# Reading a Nanobody Interface, Swap by Swap

A glutamate sits on a loop just past the end of a helix, offering its negative charge to a binder. It marks our site on a metalloregulator of the ArsR/SmtB transcription factor family from Pseudomonadota, and our binder is a nanobody. All structures and binding outcomes here are computed predictions, so experiments might tell a different story.

Target sequence: MQAVTIQPETIFRSLADETRLRIIHLMAVTGEEACLCELADSLLEPPYKLSRHLKILRQAGLLSSYKDGRWVYHRLVAEPACLETVYAAVRALPGPDQVYRADRARFGERMGLREDGRCRVGILSGKLKHRPGETGDGHETPSRHNGQTKHFGTKVAS

Starting nanobody: EVQLVESGGGLVQAGGSLRLSCAASGRTSSIYDMGWFRQAPGKERTFVARINLVINRTYYADSVKGRFTISRDNAKNTVYLQMNSLKPEDTAIYYCAASDRANGNPTYNYWGQGTQVTVSS

In silico complex, binder last:
């Protein structure tokens, strides 16, 4: 049986980018899975840019994704166990702490918009809805807030 | 290392309320998530509620949603479970749990010794 092995340099090459580090840092610090819209509003980055970064991280073996309804959820890959050491290193980075704190704050607000633990609300930032060269309306659409969430936990998961 | 101590269990009549407390001590700065699990006699331990301490987000099992509330005292490293409208089927040992791992779904690697909750009819 042939084992699939991700080359170590591929892992580190995938992390050699400001935006990809912000994605991994946010997910490693919070321990939450996220959809594209949540990441876009958390980082204040356009969805088309983030989609490309998420693909790079997934191809490097750091993210896995699944579809639930019309939403795609991304999560950190837990195996092999050495990846937890990589995530711990990212969490420990002294880097742009103010940026990481702002990302976390906006992410927390986005998590409050989930219904039954699932994404229901698209991108909220008006400027993220505009493509370069489009006429923008500039306003944000208010969304209904649903605070309830559903979660299944196992007492021992590894 | 992290130590978790539960308190607040006891005997209560159906329809009543109890508030459980879980005090965390030790190296608590790396804890991302704390939760409550319960184990009825002869049954497996099941999820009740959890709170993500980084983003202050709460999650509940369907069986307790609307009746139980998990919360945190920011000043005391303590997590609470307010249990209202208690039913005999809520009778169990309630365990506090904590996680210092970021792997998408919380993996709880610290556990308390449990506190008994008994709901009489």
């Amino acid at each position: 049986m042939q084992a699939v092995t991700i080359q170590p340099e591929t892992i580190f090459r995938s992390l050699a980018d400001e935006t990809r580090l912000r994605i991994i840092h946010l997910m490693a610090v919070t321990g939450e899975e996220a959809c594209l819209c949540e990441l876009a509003d958390s980082l204040l980055e356009p969805p088309y840019k983030l989609s490309r970064h998420l693909k790079i991280l997934r191809q490097a073996g750091l993210l896995s994704s699944y579809k639930d309804g019309r939403w795609v959820y991304h999560r950190l890959v837990a195996e092999p166990a050495c990846l937890e050491t990589v995530y711990a290193a990212v969490r420990a980075l002294p880097g742009p702490d103010q940026v990481y704190r702002a990302d976390r704050a906006r992410f927390g607000e986005r998590m409050g918009l989930r219904e039954d633990g699932r994404c229901r609300v698209g991108i909220l930032s008006g400027k993220l809805k505009h493509r370069p060269g489009e006429t923008g309306d500039g306003h944000e659409t208010p969304s209904r807030h649903n605070g309830q969430t559903k979660h299944f936990g196992t007492k021992v998961a590894s | 290392e992290v130590q978790l101590v539960e308190s607040g269990g006891g005997l209560v009549q159906a329809g009543g309320s109890l508030r459980l407390s879980c005090a965390a001590s030790g190296r608590t700065s790396s804890i991302y998530d704390m939760g409550w699990f319960r184990q009825a006699p002869g049954k497996e331990r099941t999820f009740v509620a959890r709170i993500n301490l980084v983003i202050n987000r709460t999650y509940y099992a369907d069986s307790v949603k609307g009746r139980f509330t998990i919360s945190r005292d920011n000043a005391k490293n303590t997590v609470y479970l307010q249990m209202n409208s208690l039913k005999p089927e809520d009778t169990a040992i309630y365990y506090c749990a904590a996680s210092d791992r970021a792997n998408g779904n919380p993996t709880y690697n610290y556990w308390g010794q449990g506190t008994q909750v008994t709901v009489s009819s």

Numbering runs sequentially along each chain, without an antibody scheme. The target's glutamate is Glu32, met by Arg50, Asn52 and Tyr59 of the nanobody's CDR2 loop. Each design is built on the baseline, meaning the best design so far.

## Y32Q

Q: After Y32Q, how well does the nanobody bind?

A: Less well, the prediction says. In CDR1, Tyr32 rests against target Val29 and Arg91 and hydrogen-bonds to that arginine. With glutamine, no reliable pose emerges. Glutamine can still form hydrogen bonds, so the missing ingredient may be nonpolar surface. The baseline stays.

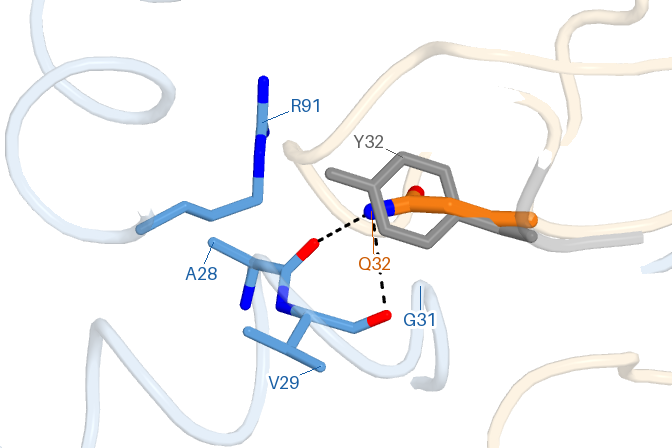
Y32Q near target Ala28, Val29, Gly31 and Arg91, with the old side chain gray, the new one orange and target residues blue. The close-ups each come from a single predicted structure, whose polar contacts are dashed; only those that persist from model to model count as bonds in the text.

## Y32F and R50W

Q: Which binds more strongly, the baseline or Y32F with R50W?

A: The baseline, by a wide predicted margin. Phenylalanine lacks the hydroxyl of binder Tyr32, and tryptophan cannot replace the salt bridge from Arg50 to target Glu32. The variant's placement is uncertain. Trading charge for bulk is a plausible culprit, but neither swap is tested alone.

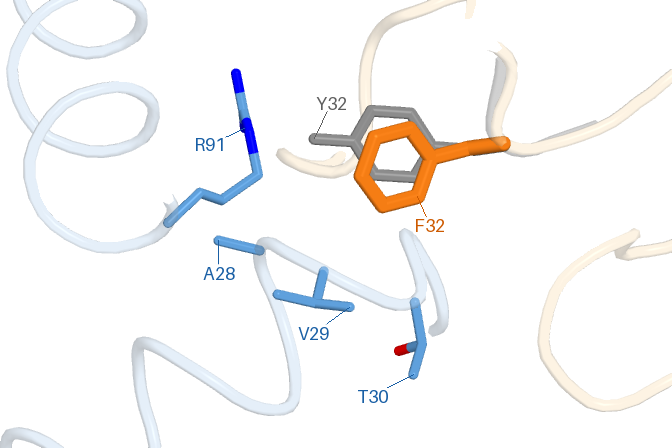
Y32F laid onto the earlier pose, beside target Ala28, Val29, Thr30 and Arg91.

## Y59N and Y108F

Q: What do Y59N and Y108F do to affinity?

A: Predicted affinity falls, and we keep the baseline. Binder Tyr59 hydrogen-bonds to target Glu32, which the shorter asparagine may not reach. Tyr108, in CDR3, has no consistent target contact, though it could matter indirectly. The variant gives no dependable structure to check.

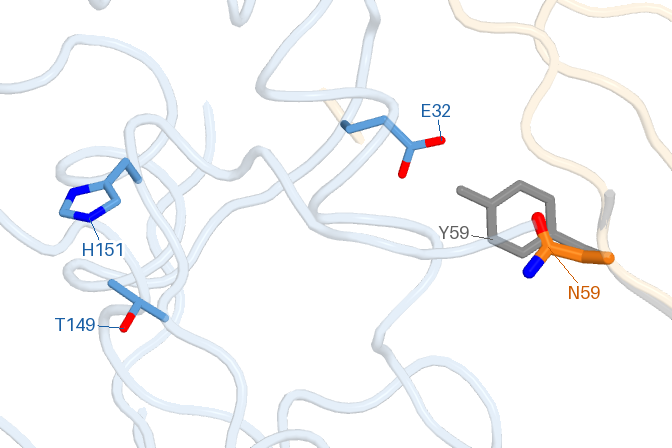
Y59N with target Glu32, Thr149 and His151.

## N52A

Q: How does binding shift, if at all, with N52A?

A: It is predicted to drop sharply, so the swap is set aside. Binder Asn52 hydrogen-bonds to target Glu32 and the backbone of Thr30. Alanine's methyl group can do neither, and the pose becomes uncertain. These bonds probably hold CDR2 in register.

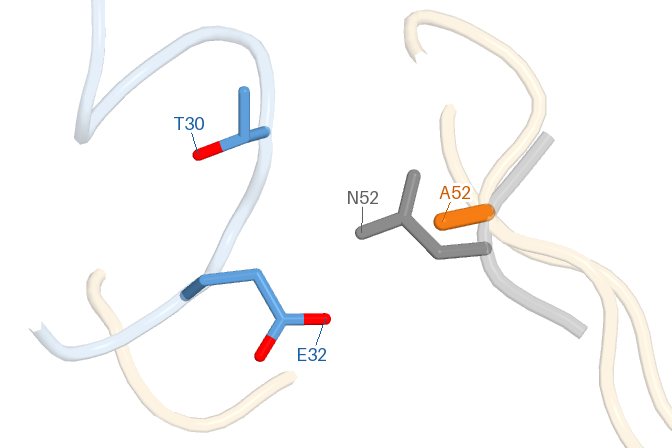
N52A with target Thr30 and Glu32.

## I55R and Y59I

Q: With I55R and Y59I in place, how well does the nanobody bind?

A: Far less well in the model, and the baseline stands. Ile55, in CDR2, lies on a helical patch of target Phe107, Gly108 and Met111. Arginine would bring charge to that greasy surface, while binder Ile59 lacks tyrosine's hydroxyl for target Glu32. Either could explain why no convincing complex forms.

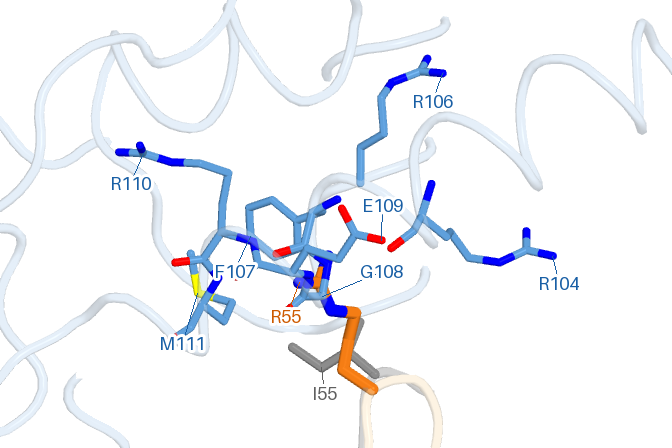
I55R laid onto the earlier pose, with target Arg104, Arg106, Phe107, Gly108, Glu109, Arg110 and Met111.

## N103S

Q: Rank N103S against the baseline: which binds more strongly?

A: The variant is predicted to be stronger and becomes the baseline. In CDR3, Asn103 touches target Ala78. Serine keeps that contact, adds target Leu76, and hydrogen-bonds to Glu84 through both backbone and side chain. Neighboring binder Ala102 also gains target Tyr87. The smaller polar residue seems to let the loop settle closer.

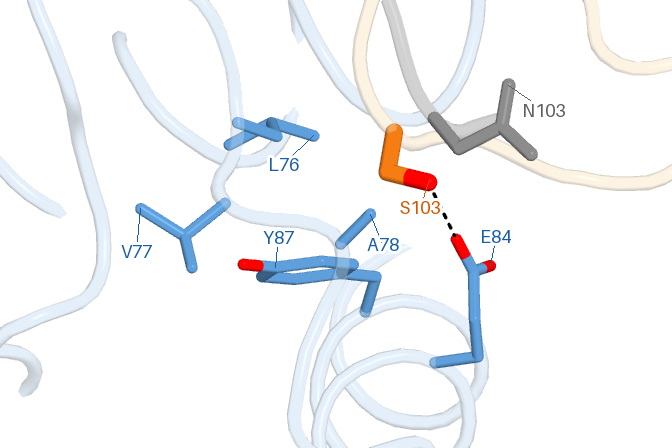
N103S with target Leu76, Val77, Ala78, Glu84 and Tyr87.

## M34S and I55V

Q: What is the effect of M34S with I55V on affinity?

A: Computed affinity falls steeply, and neither swap is kept. Valine shortens the side chain facing target Phe107, Gly108 and Met111. Met34, in CDR1, makes no lasting target contact, but this position usually points into a nanobody's core, so serine might loosen the fold. Without a trustworthy pose, that remains conjecture.

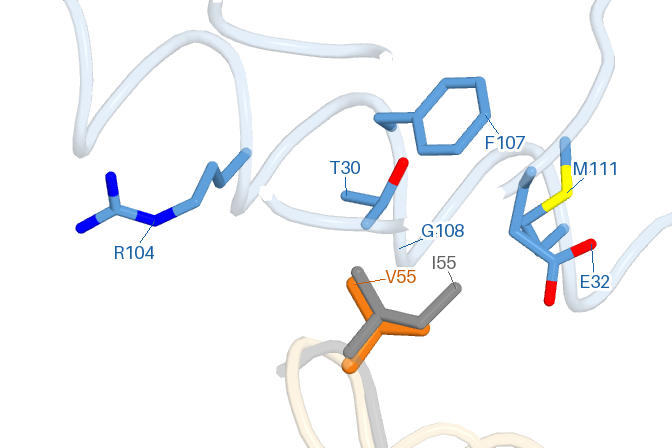
I55V laid onto the earlier pose, with target Thr30, Glu32, Arg104, Phe107, Gly108 and Met111.

## R101G and G104A

Q: Does binding move with R101G and G104A, and which way?

A: Far downward, according to the prediction, leaving the baseline unchanged. In CDR3, Arg101 leans on target Glu84, while Gly104 grazes target Gly31 and Leu76. The variant cannot be placed reliably. Losing arginine may matter, and adding or removing glycine also changes which shapes a loop can adopt.

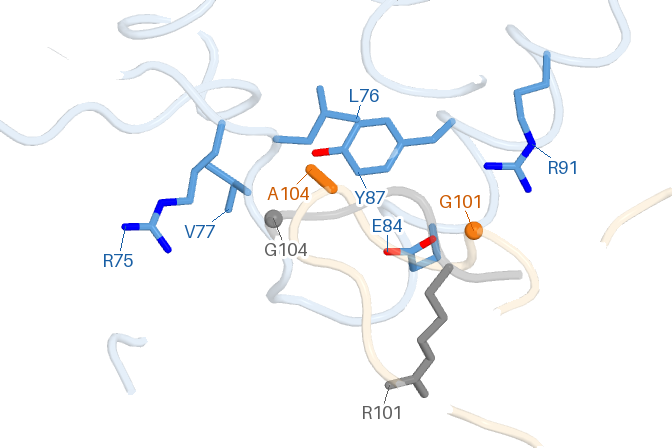
R101G and G104A laid onto the earlier pose, with target Arg75, Leu76, Val77, Glu84, Tyr87 and Arg91.

## Y32T and I55S

Q: After Y32T and I55S, how well does this design bind?

A: Much less well than the baseline, the model predicts, so we discard it. Binder Tyr32 now rests on target Thr30 and Gly31, and Ile55 covers the patch around target Phe107. Small polar replacements probably strip nonpolar surface from both places, and no clear pose remains.

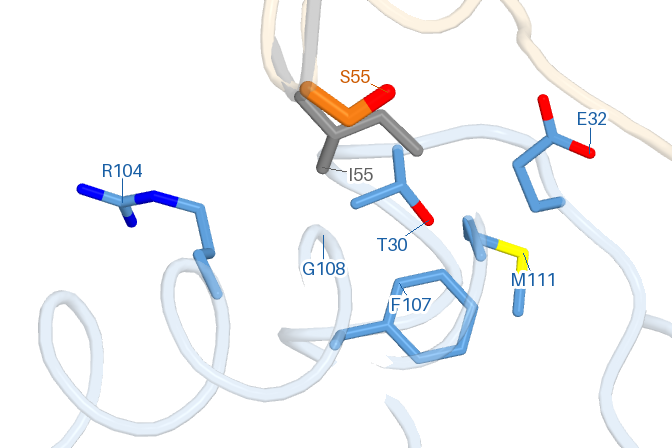
I55S laid onto the earlier pose, with target Thr30, Glu32, Arg104, Phe107, Gly108 and Met111.

## D33Q

Q: Which is the stronger binder, D33Q or the baseline?

A: Neither; they look about equivalent in prediction, and the baseline stays. Asp33, in CDR1, sits near the similarly negative target Glu32. Glutamine removes that repulsion and just brushes the glutamate. Meanwhile, binder Ala102 loses target Tyr87 and its backbone bond to Glu84, and binder Ser103 loses target Leu76. Perhaps these effects cancel.

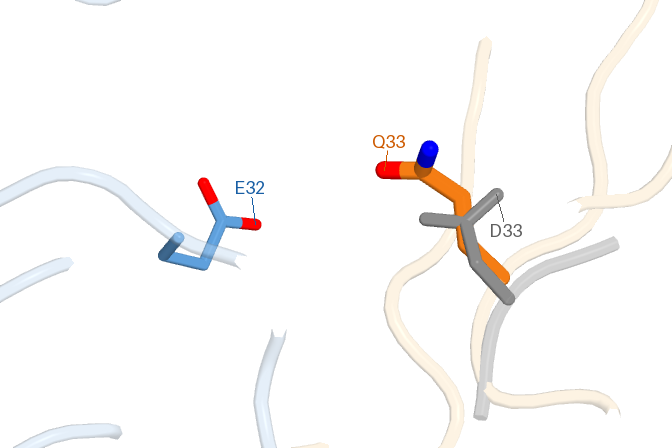
D33Q beside target Glu32.

## Y32L and R57Y

Q: How do Y32L and R57Y affect affinity?

A: Predicted affinity rises greatly, and both join N103S in the baseline. Where binder Tyr32 presses on target Thr30 and Gly31, leucine only skims the stretch from Ala28 to Gly31. In CDR2, Arg57 contacts target Met111 and Gly112, whereas tyrosine keeps only Met111. Binder Tyr59 trades its hydrogen bond to target Glu32 for packing against Asp116 and Gly117.

An aromatic ring may suit methionine better than a charged side chain does. Still, the contacts do not explain so large a gain, and neither swap can claim it alone.

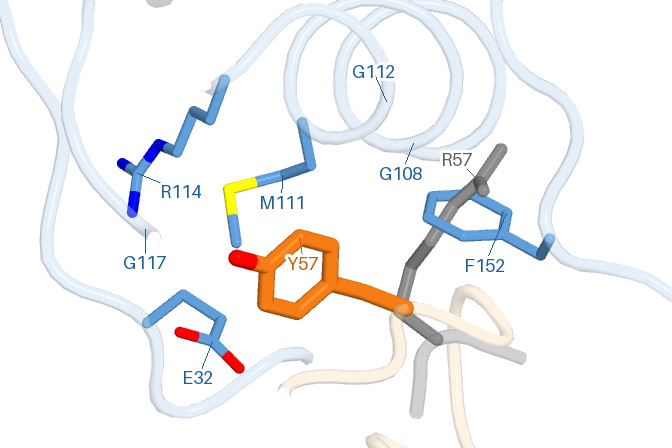
R57Y with target Glu32, Gly108, Met111, Gly112, Arg114, Gly117 and Phe152.

## Y57K and S103I

Q: How does binding shift, if at all, with Y57K and S103I?

A: Modelled binding shifts far downward, and the baseline holds. Lysine replaces the ring on target Met111 with a flexible, charged chain. Isoleucine removes the hydroxyl that bonds to target Glu84 and may crowd Leu76 and Ala78. No credible pose results, and either swap could be responsible.

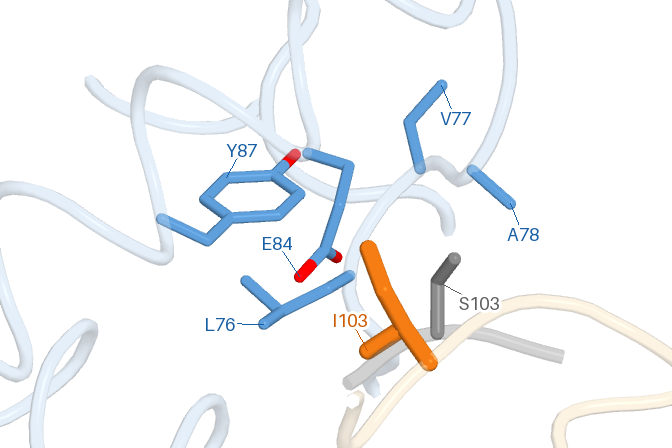
S103I with target Leu76, Val77, Ala78, Glu84 and Tyr87.

## V54A and R101E

Q: How well does the nanobody bind after V54A and R101E?

A: It is expected to bind far less well, so both are dropped. In CDR2, alanine retains valine's contacts with target Val29, Thr30 and Arg104. Binder Glu101 still touches target Glu84, but like charges replace the salt bridge that Arg101 makes in this baseline.

The pose also moves. Binder Arg50 loses its salt bridge to target Glu32, binder Tyr59 returns from Asp116 to that glutamate, and binder Leu32 meets target Arg91. Charge reversal is the likelier cause, though it is not isolated.

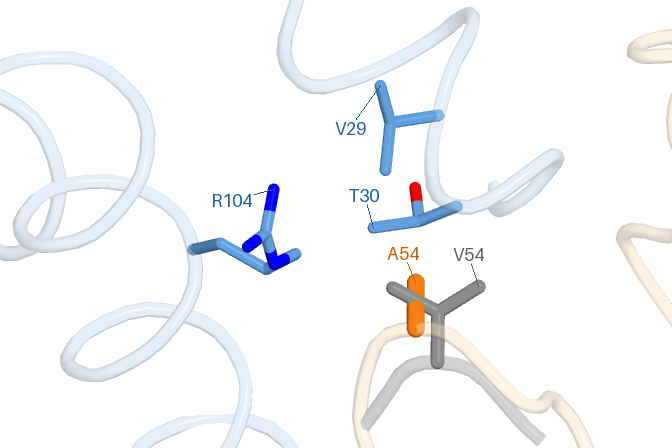
V54A with target Val29, Thr30 and Arg104.

## I55V and S103T

Q: Rank I55V with S103T against the baseline: which binds more strongly?

A: The baseline is predicted to be stronger and remains. Binder Val55 reaches target Gly108 but loses Phe107 and Met111. Binder Thr103 keeps target Ala78 but loses Leu76 and the hydrogen bonds to Glu84. Threonine has a hydroxyl too, but its extra methyl may spoil the fit.

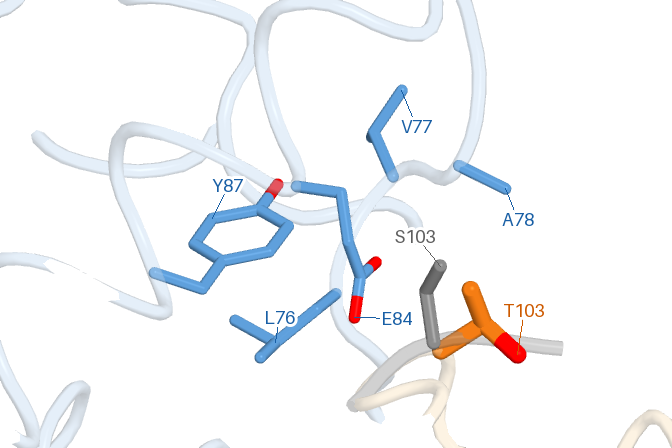
S103T with target Leu76, Val77, Ala78, Glu84 and Tyr87.

## I55V

Q: What does I55V alone do to affinity?

A: Nothing discernible in the prediction, so isoleucine stays. Valine again touches only target Gly108, while the pose adjusts and binder Asn52 gains packing against target Glu32. Lost contacts need not mean lost affinity. This also suggests that M34S and S103T drive the losses in their pairings with I55V, although M34S is tested on an earlier baseline.

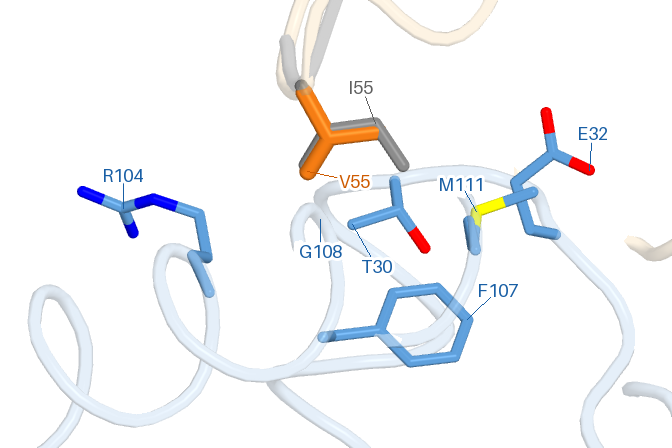
I55V with target Thr30, Glu32, Arg104, Phe107, Gly108 and Met111.

## T58L

Q: Which way, if any, does T58L move binding?

A: Downward, by prediction, and the swap is not kept. Neither side chain at this CDR2 position contacts the target consistently, yet the pose changes. Binder Arg101 loses its salt bridge to target Glu84, and binder Tyr59 leaves target Asp116 to bond with Glu32. Binder Ile55 gains target Thr30 and Glu32, while framework Asp62 escapes the like charge of target Asp116. The effect seems indirect, perhaps because threonine better supports the local strand.

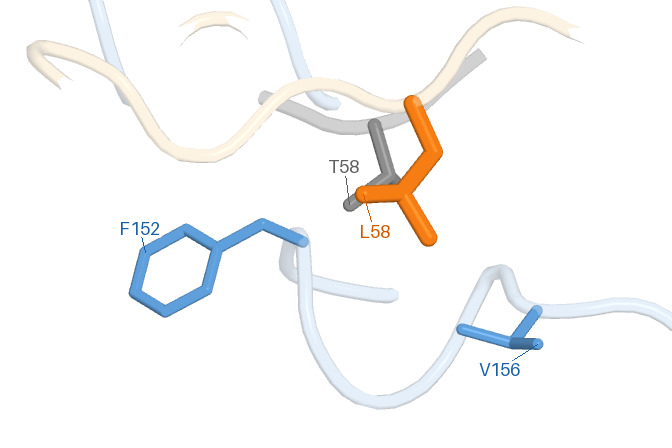
T58L with target Phe152 and Val156.

## The complex and the target's preferences

The best design overall carries Y32L, R57Y and N103S. It is predicted to bind far better than the start, with a confidently modelled interface.

Final nanobody: EVQLVESGGGLVQAGGSLRLSCAASGRTSSILDMGWFRQAPGKERTFVARINLVINYTYYADSVKGRFTISRDNAKNTVYLQMNSLKPEDTAIYYCAASDRASGNPTYNYWGQGTQVTVSS

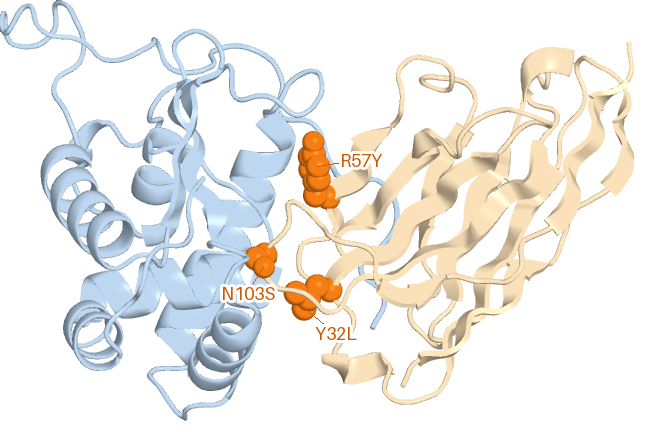
The whole final complex, with the target pale blue, the binder pale orange and the Y32L, R57Y and N103S side chains as orange spheres.

Around target Glu32, the predictions favor a positive charge and a hydrogen-bonding amide, supplied by binder Arg50 and Asn52. Along the target helix bearing Phe107 and Met111, they favor nonpolar surface: isoleucine or valine at binder position 55, and Tyr57, whose benefit appears jointly with Leu32. At target Glu84, they favor a positive Arg101 and a small, polar Ser103 in CDR3. Binder Tyr59 and Lys65 meet target Asp116, and binder Asn105 rests on target Glu33 and Arg75, though Lys65 and Asn105 go untested.

The predictions argue against removing the binder's Asn52 amide, placing glutamine at its position 32, or swapping Thr58 for leucine. With less certainty, because those swaps come in pairs, they also discourage extra bulk at binder position 103, polar or charged side chains at 55, and giving up the arginines that face the target's glutamates.